Side-chain replacements in a minibinder for ribosomal protein bL12c

The target was the large ribosomal subunit protein bL12c from Characeae, and the starting design was an 80-residue minibinder with three helices. All structures and outcomes described here were computed, and none has been checked by experiment.

Target sequence: MEEKEQVDLNQLLNAIKSLTLQEIKIFTDKLQDELGISSDNLYSSRGILTESTSHNKEVEEIDEKTEFDIILEEVPSSSRITVIKVIRSITNSGLKEAKEFIEALPKTVKEGISKEEAESVKAQLEESGAKVTLR

Starting design: QSAIERIEKAIIELYEEVLDLVDDEDEELVEIIEPLENLYDIVLEVKKTGSKALLAIAASLLRPLQKKAKKVIKRKKRSQ

Computed backbone of the complex, before any changes:
């Protein structure tokens, strides 16, 4: 069989074809993990390695700015696919809404969110290749 | 290499075509978009690492998606 000469590819293809969309994402995330980015814990399904256990909980006394807006400024065409994926995840919007969103930039992604959430969202969007401003 | 660039272009072209037709109520088009997005992430990784194994995986995943997407796209264009 022609595909048998590509043994690793055939076995991987069959396994991947029987996987759900979420399992394909897990495979992609494992590849990203080699880059030393520990954003997802999908590598060990239940046994998660937690180096940083708990963060500071001083949020209740923050008196400066407590609500932030995330402005998506610009999406390069090479990052369009990745940014739409992130936008849908962050906003729980439909695909049509996400497409229209990135075509009408600059536009507010989220508003009135905490500093911690805003920085997390900003980091995700910047990692996808978008230009993002916190306000 | 040139193979990864052809795969990348095919993914982008298909993604844009699906986006032009997408409707929030159209589960079939949404079902095609998510795998395309994941596949594009694999392509980006291939461009960074040069992995032949990932390239082959990307190529293998692309063809079924193209076939499924083209059938859905053709049907949607006819029926609106």
């Amino acid at each position: 069989m022609e595909e048998k000469e590509q043994v690793d590819l055939n076995q991987l293809l069959n396994a991947i074809k029987s996987l759900t969309l979420q399992e394909i994402k897990i495979f992609t995330d494992k590849l990203q993990d080699e880059l030393g980015i520990s954003s997802d814990n999908l590598y060990s399904s239940r046994g998660i390695l937690t180096e940083s256990t708990s963060h500071n909980k001083e949020v209740e006394e923050i008196d400066e700015k407590t609500e932030f807006d995330i402005i998506l400024e610009e999406v390069p065409s090479s990052s369009r696919i990745t940014v739409i994926k992130v936008i849908r995840s962050i906003t729980n919007s439909g695909l049509k809404e996400a497409k229209e969103f990135i075509e009408a930039l600059p536009k507010t992604v989220k508003e009135g969110i905490s500093k911690e959430e805003a920085e997390s969202v900003k980091a995700q969007l910047e990692e996808s290749g978008a230009k993002v401003t916190l306000r | 290499q040139s193979a990864i660039e052809r795969i990348e272009k095919a993914i982008i072209e298909l993604y844009e075509e699906v986006l032009d037709l997408v409707d929030d109520e159209d589960e079939e088009l949404v079902e095609i978009i998510e795998p395309l997005e994941n596949l594009y992430d694999i392509v980006l990784e291939v461009k960074k690492t040069g992995s032949k194994a990932l390239l082959a995986i990307a190529a293998s995943l692309l063809r079924p998606l193209q076939k499924k997407a083209k059938k859905v796209i053709k049907r949607k264009k006819r029926s609106q």

The starting design met the target through its first two helices and the loop between them. Binder Tyr15 and Tyr40 lay against target Ile81, while binder Leu19, Val22, Val30 and Ile33 gathered around target Leu95. The binder's Glu16, Glu37, Asp41 and Asp20 formed salt bridges with target Arg80, Arg88, Lys85 and Lys99, respectively. Each variant below carried replacements in the binder and was compared with the parent sequence, the best design up to that point.

1. The variant with Ile42 to Val, Lys48 to Leu and Leu54 to Asn was predicted to bind about as tightly as the parent sequence. None of these positions, in the second and third helices, touched the target steadily before or after, which probably explains the indifference. The starting design remained the parent.

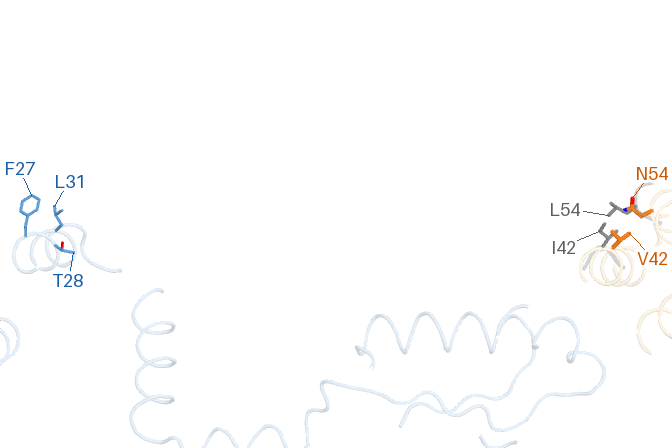
Leu54 to Asn and Ile42 to Val near target Phe27, Thr28 and Leu31, with old side chains in gray, new ones in orange and target residues in blue. Here and below, any dashes link polar atoms that lie close in one sampled model; the text counts only contacts that most of the models share.

2. After Glu45 to His and Lys68 to Phe, predicted binding improved. Neither original residue had a steady partner. His45, in the second helix, reached target Leu35 and Ile37, and Phe68, in the third, met target Leu21. Binder Glu34 and Pro35 also engaged target Lys25. Rings probably suited these nonpolar patches better than charged chains did, though their separate contributions were unknown. Both replacements were kept.

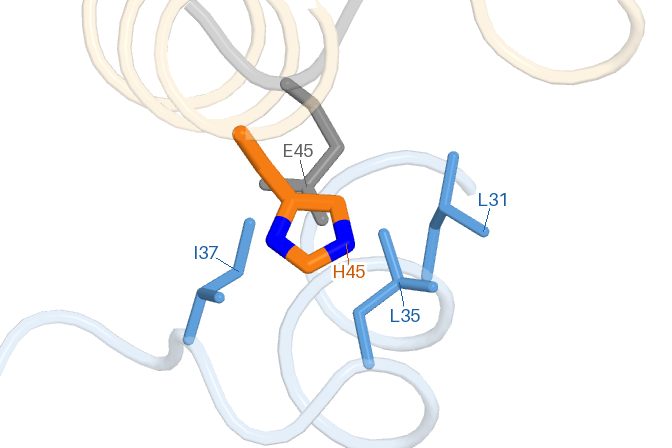
Glu45 to His, with target Leu31, Leu35 and Ile37.

3. Pro35 to Val was expected to make the binder hold the target more avidly than the parent sequence. Proline in the second helix had touched target Lys25; valine added Ile24. Binder Glu31 and Ile32 gained contact with target Leu21, although some contacts lapsed, including binder Glu34's salt bridge. Valine plausibly helped by covering more nonpolar surface and restoring a backbone NH to the helix. It was carried forward.

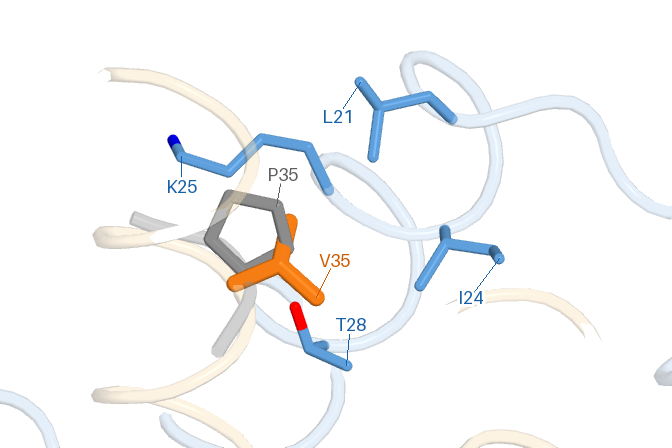
Pro35 to Val, with target Leu21, Ile24, Lys25 and Thr28.

4. Ile12 to Pro with Asp24 to Met was computed to reduce affinity. In the binder's loop, Asp24 had rested against target Gly94 and Leu95 and hydrogen-bonded to the backbone of Leu95 and Lys96. Methionine made no steady contact. Pro12 sat closer against target Ile81, but proline may have strained the first helix. Either change could have been responsible, and both were dropped.

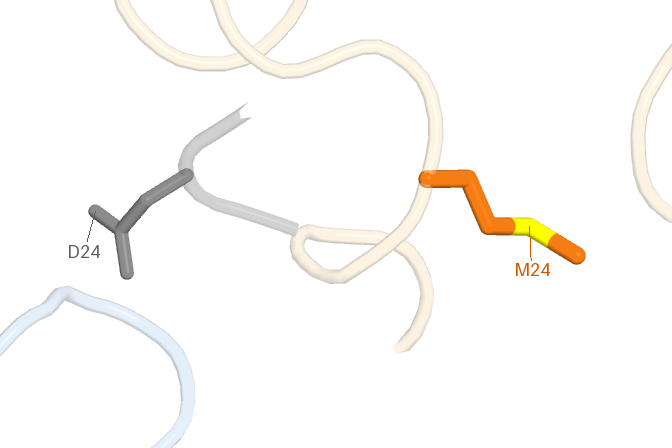
Asp24 to Met, with the old binder overlaid on the new pose and no target residue near enough to draw.

5. With Glu16 to Arg, Tyr40 to Arg and Leu44 to Phe, the binder was predicted to underperform the parent sequence. Position 16, in the first helix, lost its salt bridge to target Arg80, which a second arginine would tend to repel. Arg40 preserved tyrosine's contacts with target Ser78 and Ile81, and Phe44 only grazed Thr82, as leucine had. Added positive charge beside a basic surface was a plausible cause. The variant was discarded.

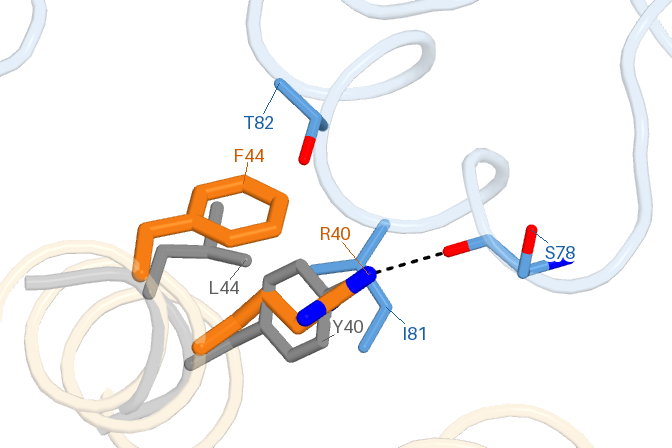
Tyr40 to Arg and Leu44 to Phe, with target Ser78, Ile81 and Thr82.

6. Glu37 to Lys, Ile42 to Ser and Ile57 to Val gave far weaker predicted binding. The complex could not be modelled reliably, so the new contacts were unknown. In the parent, Glu37 had lain against target Ile81 and Lys85 and paired with Arg88. Ile42 had touched target Thr28 and Leu31, and Ile57 target Ile16 and Phe27. Charge reversal and lost nonpolar bulk may both have mattered. Nothing was retained.

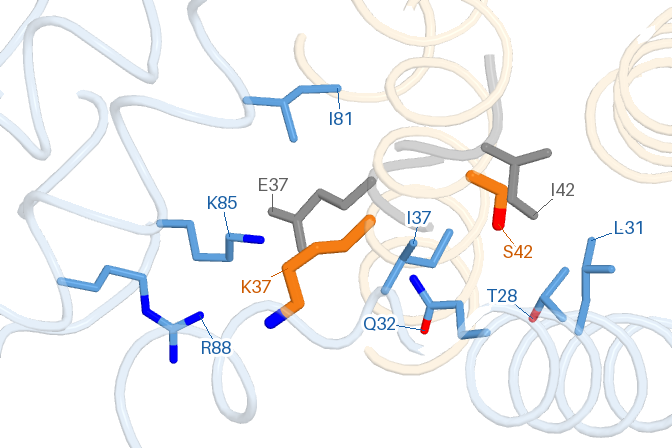
Glu37 to Lys and Ile42 to Ser, with target Thr28, Leu31, Gln32, Ile81, Lys85 and Arg88.

7. Following Val22 to Ile and Glu31 to Leu, modelled binding improved. The loop residue Ile22 kept valine's partners, target Leu95 and Lys96. In the second helix, Leu31 retained contact with target Leu21 and Lys25 and added Gln22. Leucine probably matched target Leu21 and the hydrocarbon stem of Lys25 better than glutamate had, but its effect was not isolated. Both replacements entered the parent sequence.

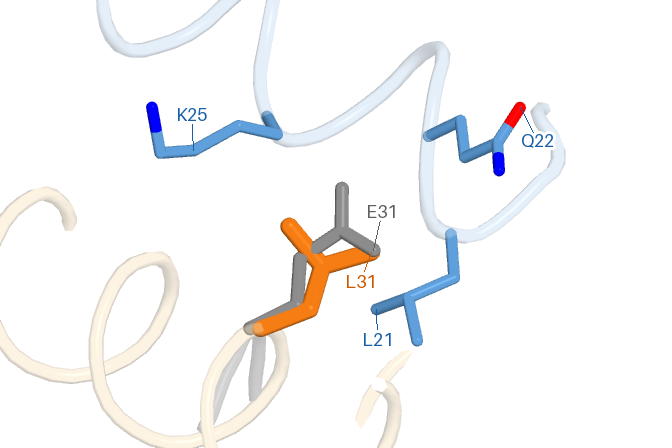
Glu31 to Leu, with target Leu21, Gln22 and Lys25.

8. A binder with Leu19 to Met, Ser51 to Asn and Ala53 to Leu was expected to bind about as avidly as the parent sequence. Met19, in the first helix, added target Leu95 to the existing Lys99 contact. Leu53 newly reached target Leu9, while loop position 51 stayed clear of the interface. The added contacts brought no evident benefit, and the parent stood.

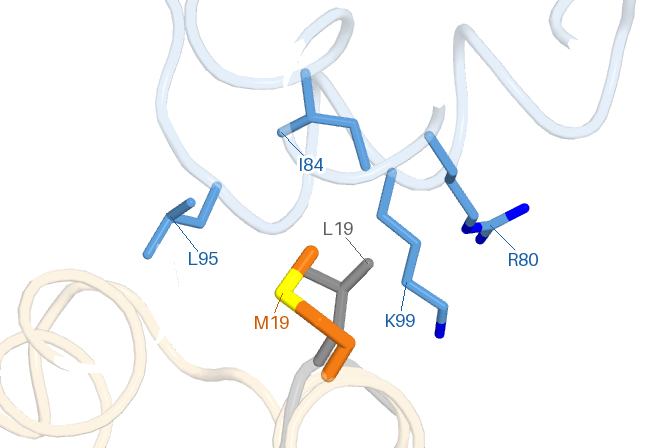
Leu19 to Met, with target Arg80, Ile84, Leu95 and Lys99.

9. Leu19 to Met with Ile42 to Leu was neutral for predicted affinity. Methionine again reached target Leu95 as well as Lys99. Leu42 kept target Leu31 but gave up Thr28 and Gln32, and binder His45 and Leu54 lost contacts nearby, while binder Glu34 regained its bridge to target Lys25. Gains and losses may have cancelled. Neither replacement was adopted.

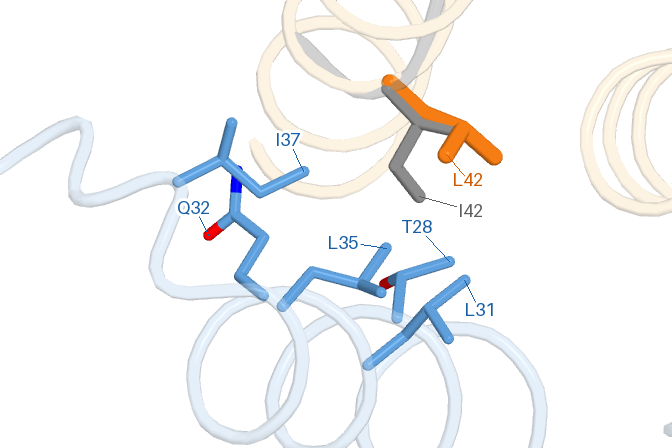
Ile42 to Leu, with target Thr28, Leu31, Gln32, Leu35 and Ile37.

10. With Ile22 to Trp, Val35 to Asp and Ser60 to Phe, the binder fell far below the parent sequence in predicted affinity. Trp22 still touched target Leu95 and Lys96, but nearby binder Asp24 lost its hydrogen bond to Leu95. Asp35 hydrogen-bonded to the backbone of target Lys25 yet placed a charge against Ile24. Phe60 kept target Leu13 and Ile16 and lost Lys17. Loop crowding and charge burial were possible causes, and the variant was set aside.

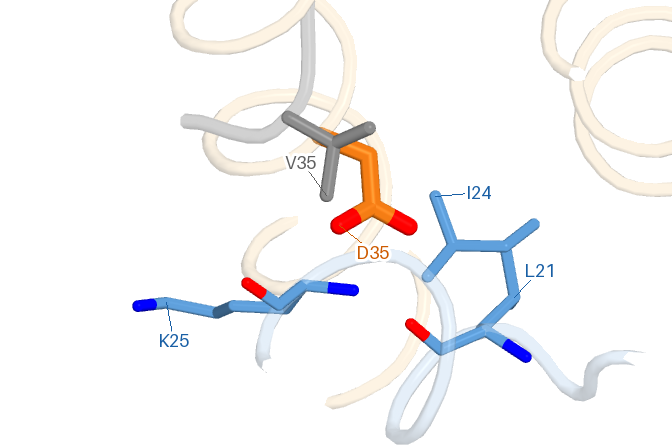
Val35 to Asp, with target Leu21, Ile24 and Lys25.

11. The variant with Asp20 to Ser and Leu61 to Met was predicted to bind much as the parent sequence did. Position 20 only brushed target Lys99 in either form. In the third helix, Met61 kept target Ile16 and Phe27 and exchanged Ile24 for Thr28, suggesting that either nonpolar chain could serve there. The parent was unchanged.

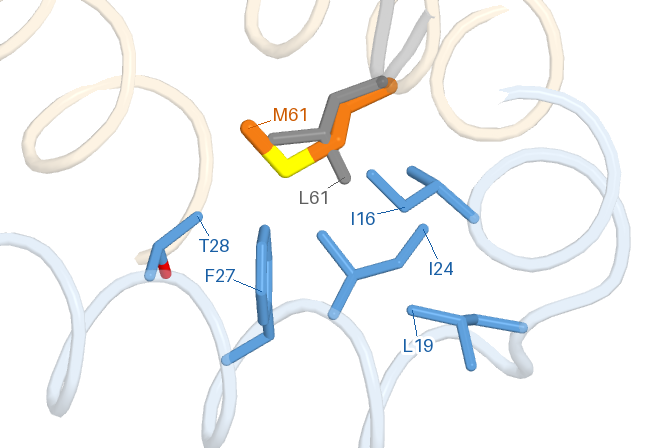
Leu61 to Met, with target Ile16, Leu19, Ile24, Phe27 and Thr28.

12. After Glu16 to Ser and Glu34 to Gln, computed binding was essentially unchanged. Ser16 lost all steady contact with target Arg80, including the salt bridge, while Gln34 lay against target Lys25 as glutamate had. The bridge thus seemed dispensable, perhaps because water competes well for exposed charges. These replacements were not kept.

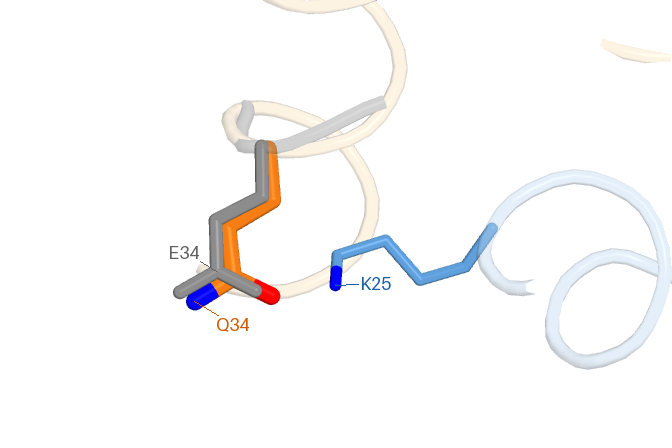
Glu34 to Gln, with target Lys25.

13. Ile11 to Val, Asp24 to Ser and Arg63 to Ile were expected to leave the binder less avid than the parent sequence. Val11 lost a marginal contact with target Ile81, and Ile63 replaced a like-charge approach to target Lys17 with a nonpolar contact. Ser24 lost all of aspartate's interactions with target Gly94, Leu95 and Lys96, the likeliest source of the decline. The variant was dropped.

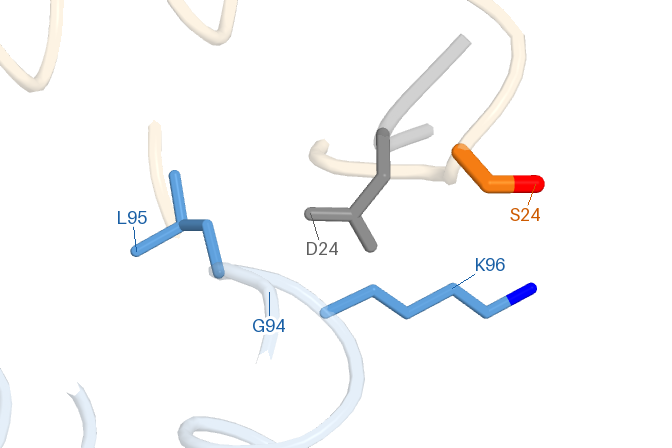
Asp24 to Ser, with target Gly94, Leu95 and Lys96.

14. Asp24 to Glu, made alone, was computed to reduce affinity. Glutamate still touched target Gly94 and Leu95 and hydrogen-bonded to the Leu95 backbone, but the bond to Lys96 disappeared, as did binder Val30's contact with Leu95. Since charge was conserved, the site appeared to need aspartate's shorter reach, consistent with the methionine and serine variants. Asp24 stayed.

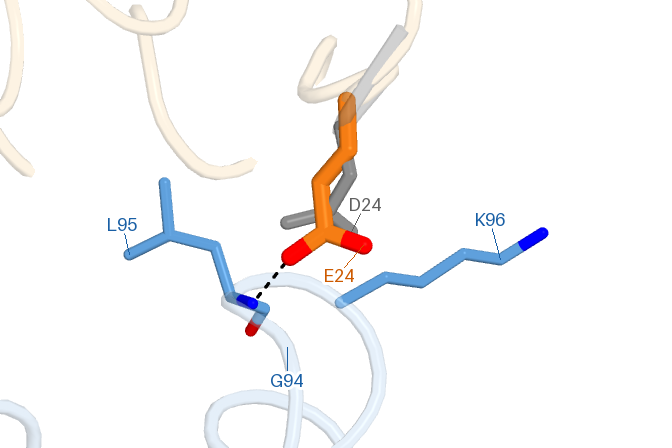
Asp24 to Glu, with target Gly94, Leu95 and Lys96.

15. With Glu16 to Met, Leu19 to Met and Pro64 to Asn, the binder was predicted to outbind the parent sequence. Met16 touched target Arg80 without a salt bridge, and Met19 spanned Leu95 and Lys99. In the third helix, Asn64 kept proline's contact with target Ile24, left Lys17, and hydrogen-bonded to the backbone of Ile16 and Leu19. Since Met19 had appeared in neutral variants, these new bonds were an attractive but unproven explanation. All three replacements were carried forward.

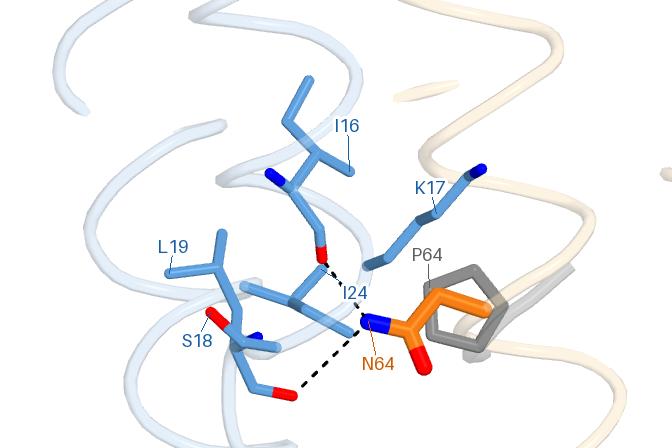
Pro64 to Asn, with target Ile16, Lys17, Ser18, Leu19 and Ile24.

16. Met19 to Ile with Leu31 to Ala gave weaker predicted binding than the parent sequence. Ile19 retained target Leu95 and Lys99, whereas Ala31 kept only Leu21 and lost Gln22 and Lys25. Alanine was probably too small to cover this patch, although branching at position 19 might also have contributed. Both were discarded.

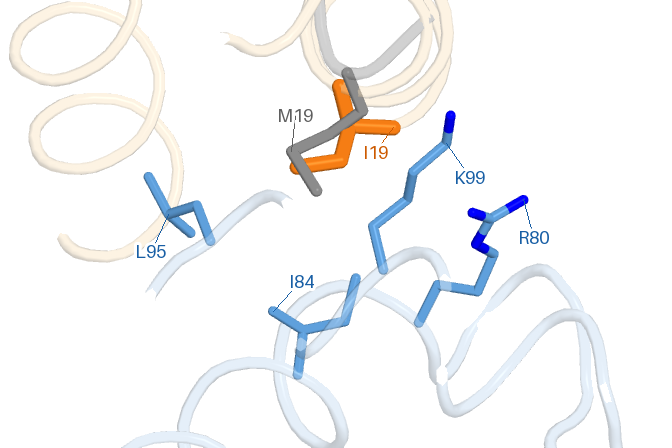
Met19 to Ile, with target Arg80, Ile84, Leu95 and Lys99.

17. After Met19 to Asp and Asn64 to Val, modelled binding was greatly reduced. Asp19 gained a salt bridge to target Arg80 and a backbone-mediated hydrogen bond with Lys99, but abandoned Leu95. Val64 touched target Ile16, Lys17 and Ile24, yet its side chain could not supply asparagine's hydrogen bonds. Each position seemed to have received the opposite of the chemistry it needed. The parent was retained.

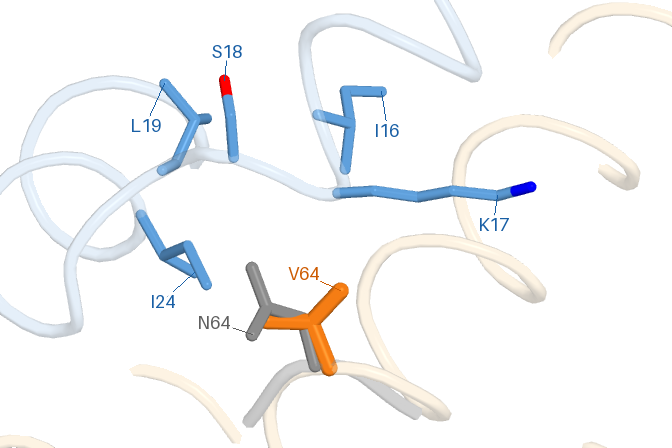
Asn64 to Val, with target Ile16, Lys17, Ser18, Leu19 and Ile24.

18. The binder with Glu34 to Ala and Glu37 to Lys was expected to bind far less avidly than the parent sequence. Ala34 still touched target Lys25, without the salt bridge. Lys37 lost target Ile81 and Lys85, the binder shifted, and its Tyr15 and Met19 lost nonpolar contacts. Glutamine had been tolerated at position 34 and Lys37 had featured in another large decline, so repulsion from target Lys85 and Arg88 was the likelier cause. Neither change was kept.

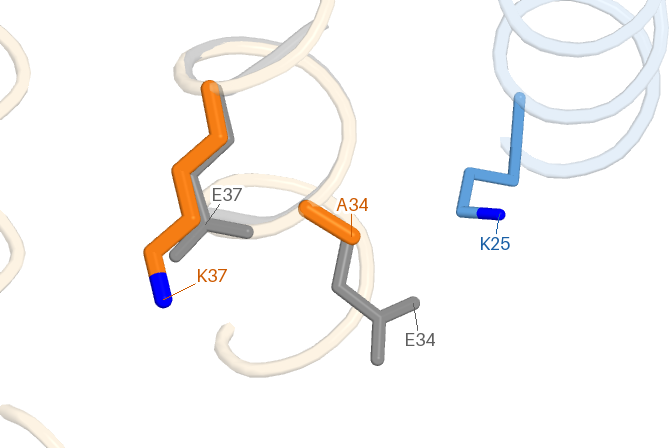
Glu37 to Lys and Glu34 to Ala, with target Lys25 and the old binder overlaid on the new pose.

19. Ala56 to Phe with Phe68 to Leu, both in the third helix, was neutral for computed affinity. Alanine had only skimmed target Leu13, whereas Phe56 reached Leu9 and Leu12. Leu68 kept target Leu21 but lost Thr20 and Ile24. Coverage gained at one position may have offset that lost at the other. The parent sequence stood.

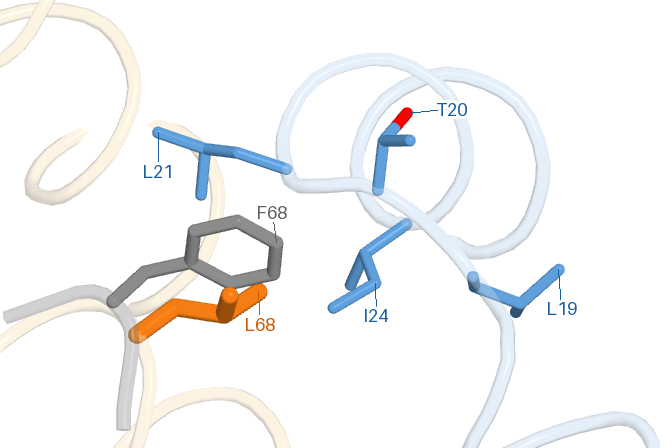
Phe68 to Leu, with target Leu19, Thr20, Leu21 and Ile24.

The best design overall was variant 15, which combined Met16, Met19, Ile22, Leu31, Val35, His45, Asn64 and Phe68. It was predicted to bind far better than the starting design, with a confidently modelled interface.

Final design: QSAIERIEKAIIELYMEVMDLIDDEDEELVLIIEVLENLYDIVLHVKKTGSKALLAIAASLLRNLQKFAKKVIKRKKRSQ

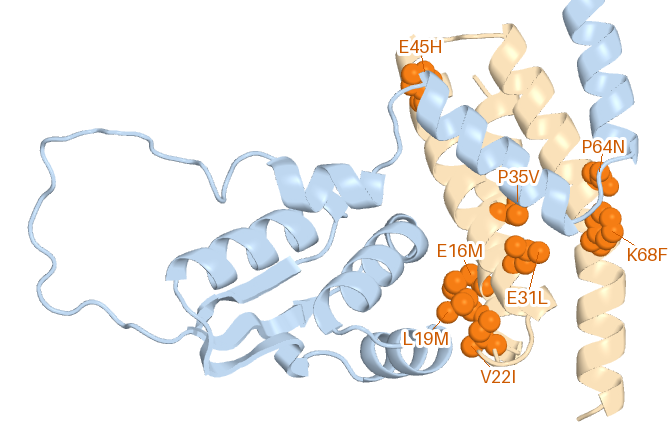
The final complex, with the target in pale blue, the binder in pale orange and side chains that differ from the start as orange spheres.

The predictions favored a binder that engaged two regions of the target. On the basic surface from target Arg80 to Lys99, the binder offered Tyr15 and Tyr40 to Ile81, nonpolar chains at 19, 22, 30 and 33 to Leu95, and Glu37 and Asp41 to Lys85. The clearest preference was for aspartate at binder position 24, facing the backbone of target Leu95 and Lys96. The salt bridge from binder position 16 appeared optional.

On the largely nonpolar surface from target Leu9 to Ile37, the predictions favored valine at binder position 35, the only gain traced to a single replacement. With less certain individual credit, they also favored aliphatic chains at 31, 42, 57 and 61, rings at 45 and 68, and asparagine at 64 to bond with the target backbone. The changes to avoid, judged mostly from combined replacements, were positive charge at binder positions 16, 37 and 40, aspartate at 19 or 35, bulky aromatics at 22 and 60, very small residues at 31 or 42, valine at 64, and methionine, serine or even glutamate in place of Asp24.